The target is the type III secretion specific chlamydia chaperone 2 from Chlamydiia, or possibly one domain of it. Its site is largely helical, with nonpolar residues bordered by loops and charged side chains, and the binder is a 71-residue miniprotein of two helices joined by a loop. All structures and effects on binding described here are computed, and however credible they seem, none has been measured.

Target sequence: MFTTEEKKLLQTALGEIGKRIKSDQPLNKDFSNEDLSVLYSLAYNLYLSGDYDQAKEIFHQLVLSKPLKQKYWLGLGACLQLEKEYEQALKAWGMASILDGYDPLPHFHAAECNFALNDYEQGWEALKASKKLLTSNHHQLSAKVAQLETYYKNEAEEGA

Starting binder: NIEEYEDKLFDKLADYALKMGIELADKIVDDDDDLTEETFEEIEEFSEEHVEEIEEFIDEALEEYEEEEEE

This is the structural model for those sequences.
Amino acid sequence: MFTTEEKKLLQTALGEIGKRIKSDQPLNKDFSNEDLSVLYSLAYNLYLSGDYDQAKEIFHQLVLSKPLKQKYWLGLGACLQLEKEYEQALKAWGMASILDGYDPLPHFHAAECNFALNDYEQGWEALKASKKLLTSNHHQLSAKVAQLETYYKNEAEEGA
Amino acid sequence: NIEEYEDKLFDKLADYALKMGIELADKIVDDDDDLTEETFEEIEEFSEEHVEEIEEFIDEALEEYEEEEEE
């Protein structure tokens, strides 16, 4: 729960973000919707080429411009996680999960991050959530969920 | 400056989203049985409520900002 001072600060900043979202304008006045599309393509190509640090910076600007667009948070989370910034990646995965409550993918990546941070309780919780949201349309993710489950189940038995 | 201010508030919004993402995961897992239609309805309501809460917060802050600008 936010303190009174934190609520006021958040309210002021969300007011500025809301003006840009409601006007369908980026938070940076220099970026049009077409510029955002170009920036997304650039960030995605940088991500594919392994330049996660530069891709992360662009995705950060994209989420500031359109904070309710899940794909921007997914891109940011992926870059942060690949740079091993797991605590920050968990924040992006958290936003992605709220923006589409049926999506198992952010929960799977949150599990990976929590396990990497040695928070096995939260890691198992997130992995179970991902598993429960799986449908028949998630063939590749279902396999990854099973692999991760098996790996950390074996780790727990060996550590005991 | 405005960029520094935006970055600080981005971090606080992200912290809020992390907490709510954990709560969503807890709701999904709390039922030991397979997800039911009732559980999916609760997930949908949770997601919509929190997105709407953020949007309402933005709307209220925008109204206050616009009133201050007119002065």

At the start, the binder's first helix runs from the target's Val63 and Trp73, past Lys91, Met95 and Ile98, to Ala129. Its loop lies against the target's Lys132, and its second helix reaches Tyr102, Leu68 and the target's N-terminal region. Every replacement is made in the binder, and each mutant is built on and compared with the best design so far.

The first mutant, F40K, replaces a second-helix phenylalanine that rests on the target's Tyr102. F40K is likely a wash, and it is not kept. The lysine still lies against Tyr102 and forms a backbone hydrogen bond with it, while the binder's Glu44 loses its hold on that residue. The long aliphatic stem of lysine may be an adequate substitute for the ring.

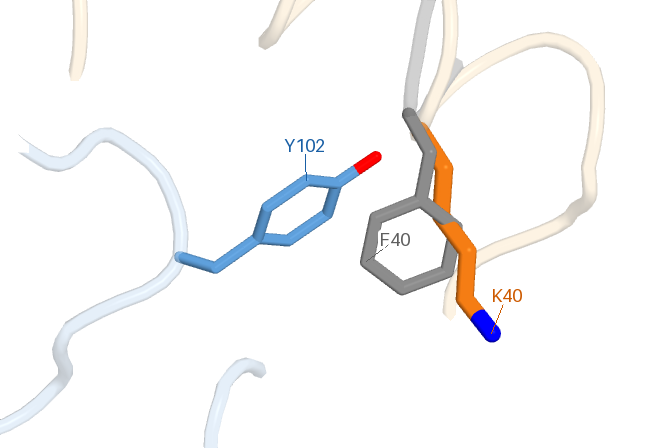
F40K beside the target's Tyr102, with the old binder laid onto the new pose; in close-ups the old side chain is gray, the new one orange and the target's residues blue. Dashes in these pictures mark polar contacts in a single prediction; a bond that most other predictions lack is treated as absent in the text.

F10Y adds a hydroxyl to a first-helix ring that sits among the target's His60, Val63, Leu64 and Trp73. According to the structural model, F10Y increases binding, and this mutant becomes the best design so far. Tyr10 keeps His60, Val63 and Trp73 but exchanges Leu64 for Leu76, which suggests that the ring seats better in the pocket. No hydrogen bond from the hydroxyl is evident.

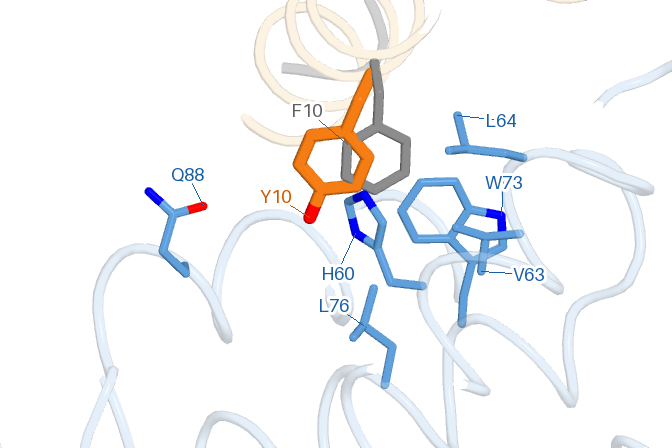
F10Y among the target's His60, Val63, Leu64, Trp73, Leu76 and Gln88.

L13V and L24F alter the first helix, where Leu13 touches the target's Pro67, Trp73 and Met95, and Leu24 meets Ser97 and His107. Under this pair, predicted binding is far worse, and the mutant is dropped. It has no reliable placement on the target. Valine may be too short for its pocket, or phenylalanine too bulky for its own.

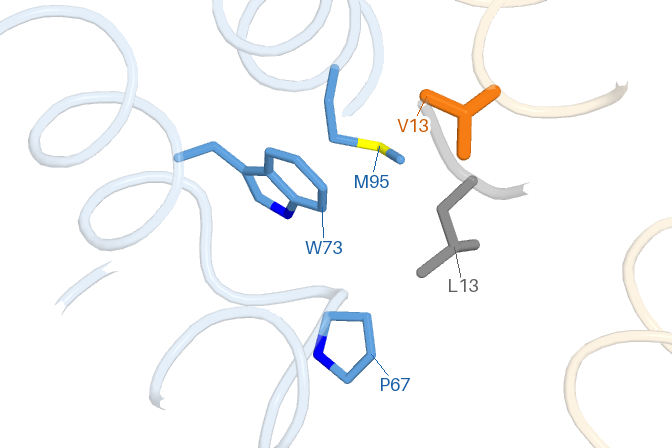
L13V overlaid on the earlier pose, with the target's Pro67, Trp73 and Met95.

Y5L and L62S come next. In the current model, Tyr5 lies on the target's Pro26, whereas Leu62 has no consistent partner. The pair is likely a setback and is discarded. The pose shifts, leaving Leu5 grazing the target's Ala13 and Ser62 hydrogen-bonded to the backbone of Gly15, Gly18 and Lys19. These bonds apparently fail to compensate for the rearrangement, which includes losing a favorable kind of contact, an aromatic ring against proline.

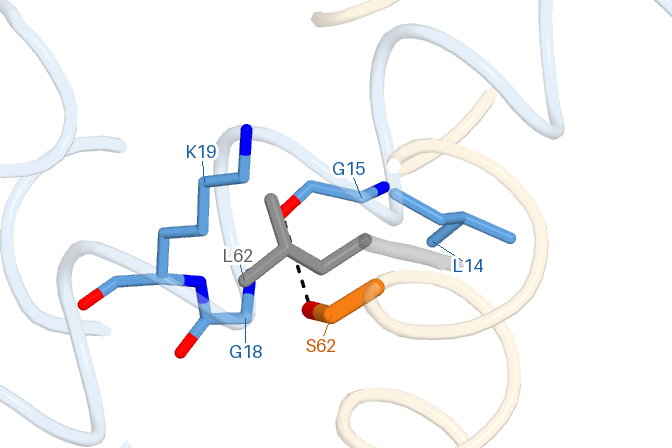
L62S near the target's Leu14, Gly15, Gly18 and Lys19, with the old binder laid onto the new pose.

Y10E changes the ring held by the target's His60, Val63, Trp73 and Leu76, and E44F changes a glutamate that hydrogen-bonds to Tyr102. According to the structural model, together they decrease binding sharply, so neither is kept. The complex becomes too uncertain to assign contacts. Placing a carboxylate in a mostly nonpolar pocket is the likelier fault, though E44F may contribute.

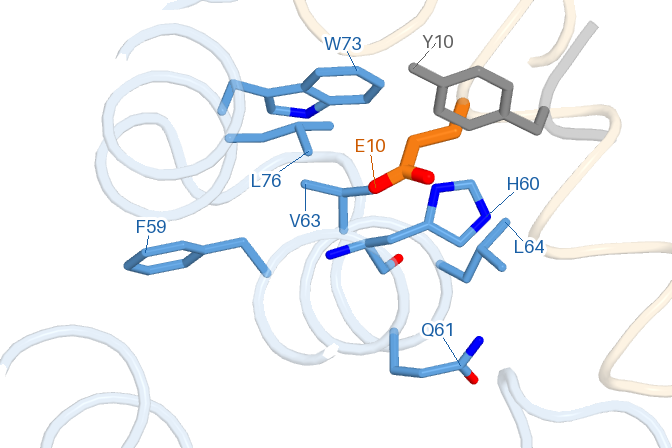
Y10E overlaid on the earlier pose, with the target's Phe59, His60, Gln61, Val63, Leu64, Trp73 and Leu76.

A14V and A25K enlarge first-helix alanines, of which Ala14 rests against the target's Lys91 and Ala25 only brushes His107, Glu125 and Ala129. Under these replacements, binding is expected to be far worse, and both are abandoned. No dependable binding arrangement emerges. Lysine could in principle pair with the target's Glu125, but it may be too long for the space, or valine may crowd Lys91.

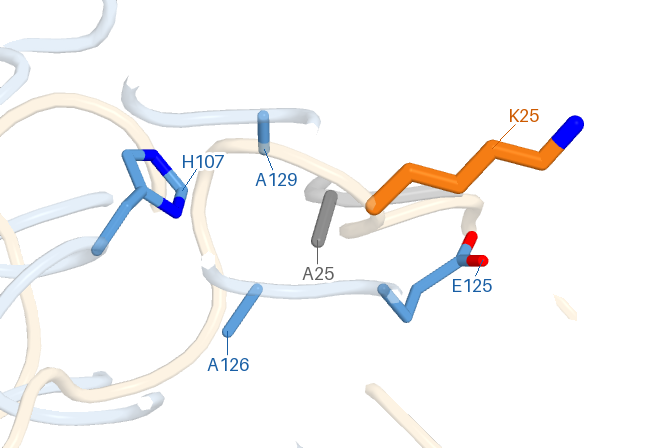
A25K overlaid on the earlier pose, with the target's His107, Glu125, Ala126 and Ala129.

A14L revisits the alanine beside the target's Lys91, and L18Y replaces a leucine that touches Leu90 and Lys91. This combination is likely a setback and is not retained. Leu14 now also reaches the target's Trp73 and Tyr18 keeps the leucine's partners, but the binder's Tyr10 loses Trp73. The added bulk may therefore displace a more useful contact.

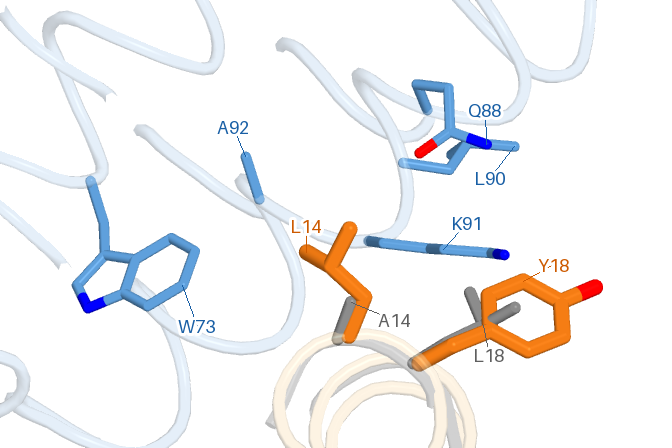
A14L and L18Y with the target's Trp73, Gln88, Leu90, Lys91 and Ala92.

L9Q puts a polar group in place of a leucine now lying on the target's Leu64. I28V shortens an isoleucine that nestles among the target's His107, Ala129, Lys132 and Leu133 and has a backbone hydrogen bond with Lys132. According to the structural model, the pair greatly decreases binding, and it is set aside. The binder's position becomes uncertain, plausibly because nonpolar packing is reduced near both ends of the first helix.

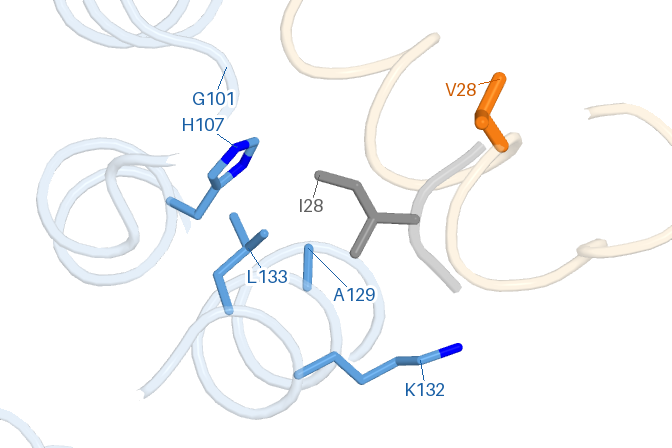
I28V overlaid on the earlier pose, with the target's Gly101, His107, Ala129, Lys132 and Leu133.

D33W replaces a loop aspartate that has a backbone hydrogen bond with the target's Lys132. Under D33W, predicted binding is far worse, and the aspartate stays. No credible complex is obtained, which that bond alone does not readily explain. A large indole may disturb the loop's shape, or the lost negative charge may matter near the lysine.

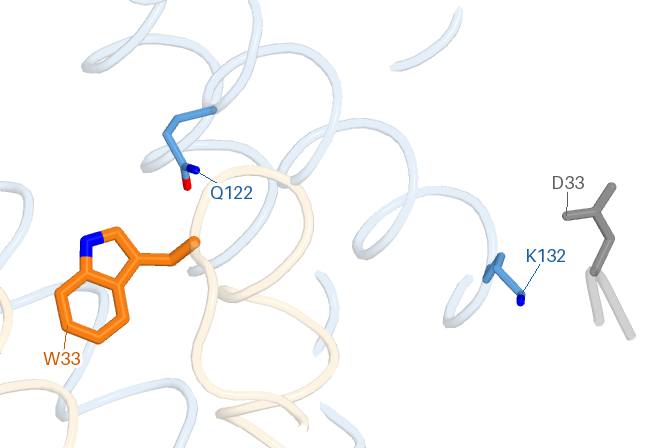
D33W overlaid on the earlier pose, with the target's Gln122 and Lys132.

L35I substitutes an isomer for a loop leucine that leans on the target's Lys132. It is likely a wash and is not carried forward. Isoleucine keeps that contact and adds the target's Leu133, but with the same size and nonpolar character it seems to do much the same job.

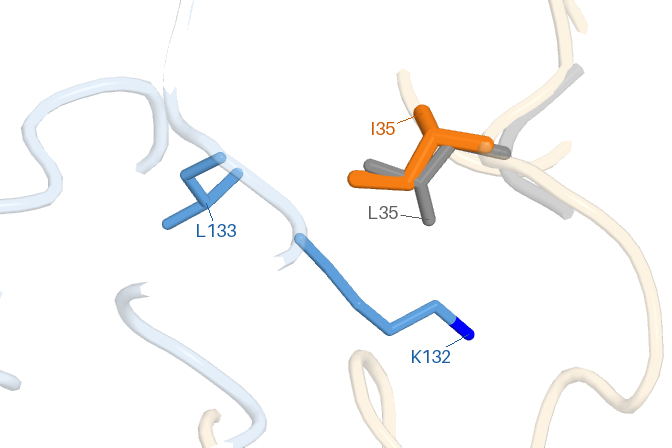
L35I against the target's Lys132 and Leu133.

M20Q and L24E introduce polar side chains where Met20 covers the target's Ile98 and Leu24 meets Ser97 and His107. According to the structural model, they decrease binding severely, and the mutant is dropped. It cannot be placed with any certainty. An amide and a carboxylate would probably give up water here without gaining suitable partners.

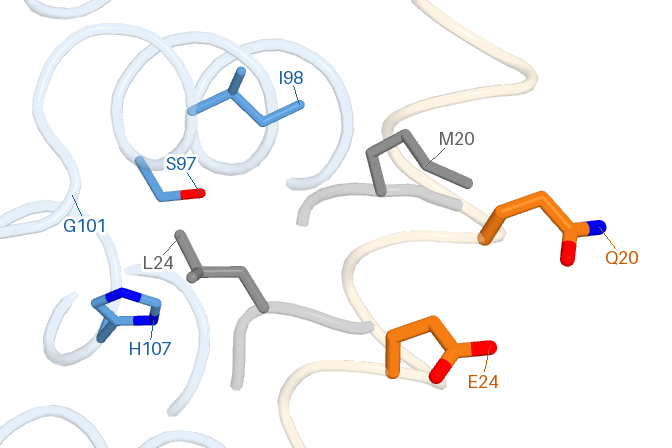
L24E and M20Q overlaid on the earlier pose, with the target's Ser97, Ile98, Gly101 and His107.

D34P in the loop is combined with Y65E and E69D near the binder's C-terminus. Tyr65 lies on the target's Pro26, while Asp34 and Glu69 have no lasting contacts. Under this set, binding is expected to be far worse, and none is kept. The modelled interface is unreliable. Loss of the ring against Pro26 could be responsible, as could a proline that restricts the binder's loop.

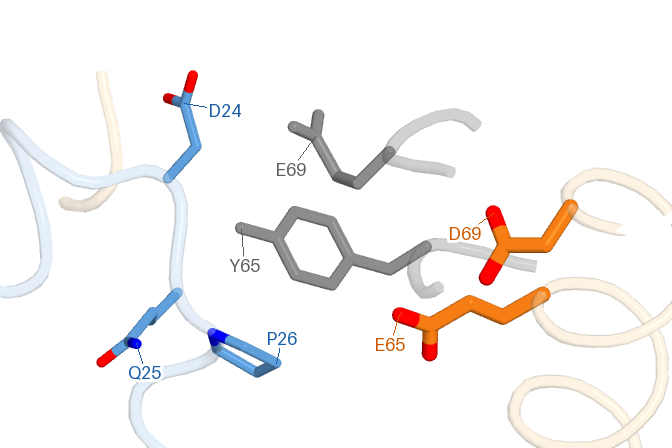
Y65E and E69D overlaid on the earlier pose, with the target's Asp24, Gln25 and Pro26.

I2Y, I28D and F40L act at separate places. Ile2 touches the target's Asp24, Gln25 and Pro26, Ile28 sits among His107, Ala129, Lys132 and Leu133, and Phe40 rests on Tyr102. Together they are likely a major setback, and they are discarded. No trustworthy complex results. Aspartate in the nonpolar position of Ile28 is the chief suspect, although its effect is not isolated.

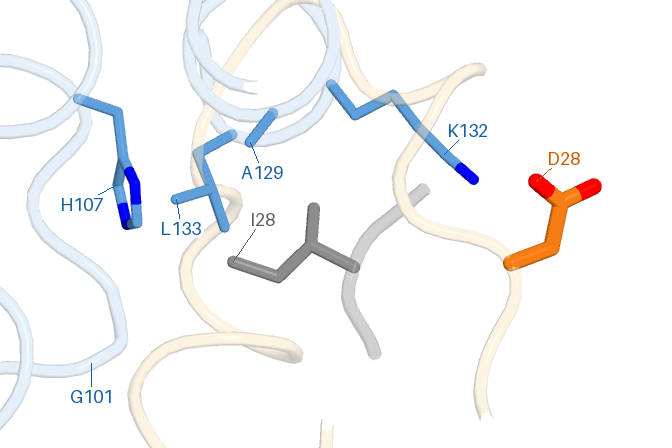
I28D overlaid on the earlier pose, with the target's Gly101, His107, Ala129, Lys132 and Leu133.

D15W replaces a first-helix aspartate that forms a salt bridge with the target's Lys91. According to the structural model, D15W decreases binding drastically, so Asp15 remains. The binder no longer has a well-defined position. This single replacement suggests that the charge pair matters, though the bulk of tryptophan could also be to blame.

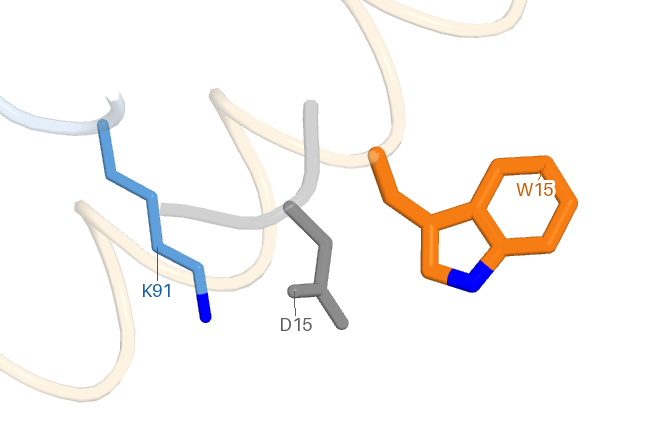
D15W overlaid on the earlier pose, with the target's Lys91.

A17G removes a methyl group that touches the target's Met95, and E44R reverses the charge of the residue hydrogen-bonded to Tyr102. Under this pair, predicted binding is far better, and the mutant becomes the best design so far. Gly17 lightly contacts the target's Lys91, Gly94, Met95 and Ile98, while Arg44 only skims Tyr102. The binder's Ile43 gains contact with Tyr102, and its Asp33 loses the bond to Lys132. Glycine may let the helices approach more closely, and arginine may temper a very acidic binder, but the contacts do not settle which matters.

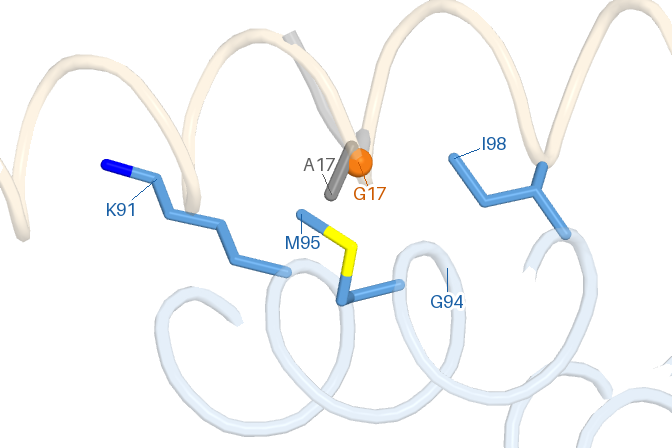
A17G facing the target's Lys91, Gly94, Met95 and Ile98.

D32L, R44K and F46L follow. Asp32 now has a backbone hydrogen bond with the target's Lys132, and Arg44 and Phe46 make only glancing contact with Tyr102 and Ile98, respectively. The set is likely a severe setback and is not retained. The binding arrangement becomes indeterminate, which such modest contacts scarcely explain. As with D33W, removing a loop aspartate near the target's Lys132 may be involved.

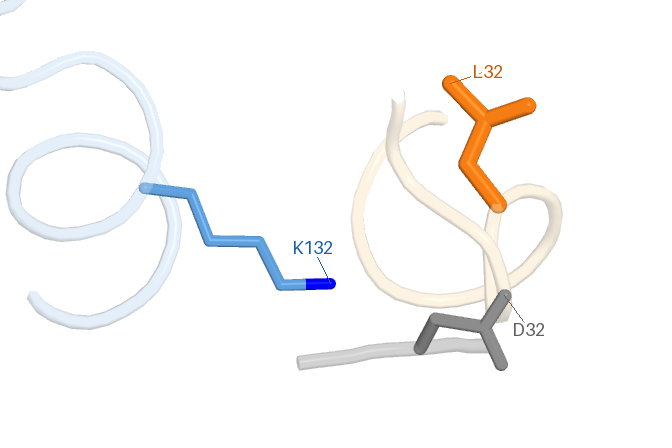
D32L overlaid on the earlier pose, with the target's Lys132.

A25V enlarges the alanine that brushes the target's His107, Glu125 and Ala129. It comes with D34A, at a loop position without a regular partner, and I58V, which shortens an isoleucine on the target's Pro67. According to the structural model, the set increases binding, and all are kept. Val25 sits firmly against Glu125 and Ala129, Ala34 still lacks a partner, and Val58 just reaches Asn28 and Pro67. The binder's Ile54 gains contact with Pro67, and its His50 with Ile98. Compact valine may fill a gap too small for the lysine tried earlier, but the credit cannot be divided.

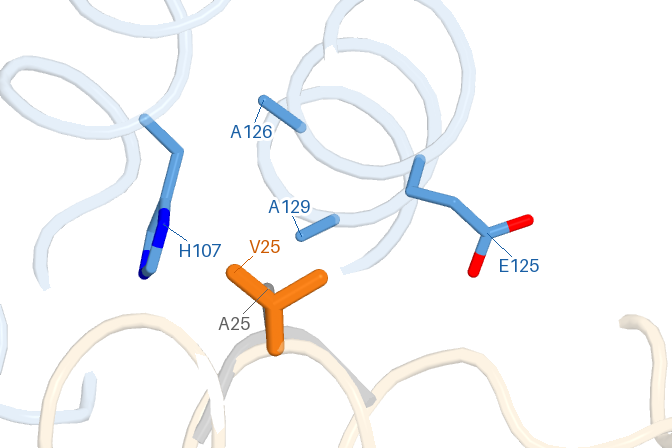
A25V with the target's His107, Glu125, Ala126 and Ala129.

The best design overall carries F10Y, A17G, A25V, D34A, E44R and I58V. It is predicted to bind far better than the starting binder, and its interface is modelled with confidence.

Final binder: NIEEYEDKLYDKLADYGLKMGIELVDKIVDDDDALTEETFEEIREFSEEHVEEIEEFVDEALEEYEEEEEE

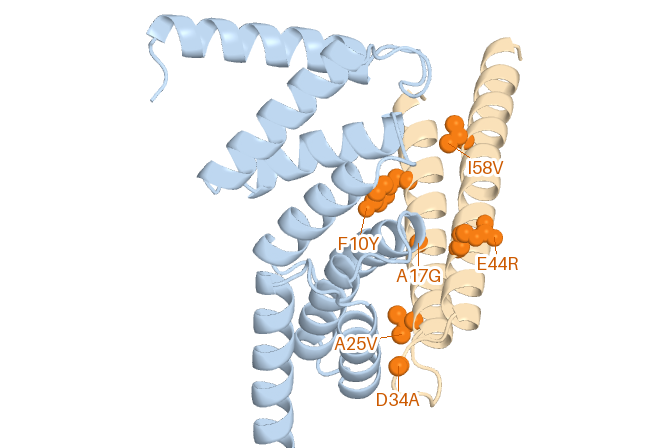
The final complex, with the target pale blue, the binder pale orange and side chains that differ from the start shown as orange spheres.

Against this target, the predictions favor a binder whose first helix carries most of the interface. Position 10 suits an aromatic ring, tyrosine over phenylalanine, in the target's pocket of His60, Val63, Trp73 and Leu76, and position 15 suits an aspartate paired with Lys91. Small residues appear preferable at binder positions 14 and 17, and a compact nonpolar one at 25. The binder's Leu9, Leu13, Met20, Leu24 and Ile28 supply nonpolar packing along the helix, while Tyr5 and Tyr65 meet the target's Pro26. These further preferences, like that for Arg44, rest on combined replacements and are less certain.

The predictions also favor keeping the binder's Asp33, and perhaps Asp32, near the target's Lys132, whereas position 35 accepts leucine or isoleucine and position 40 phenylalanine or lysine. They argue against acidic or other strongly polar side chains at binder positions 10, 20, 24 and 28, against added bulk around the target's Lys91, and against tryptophan in place of Asp15 or Asp33.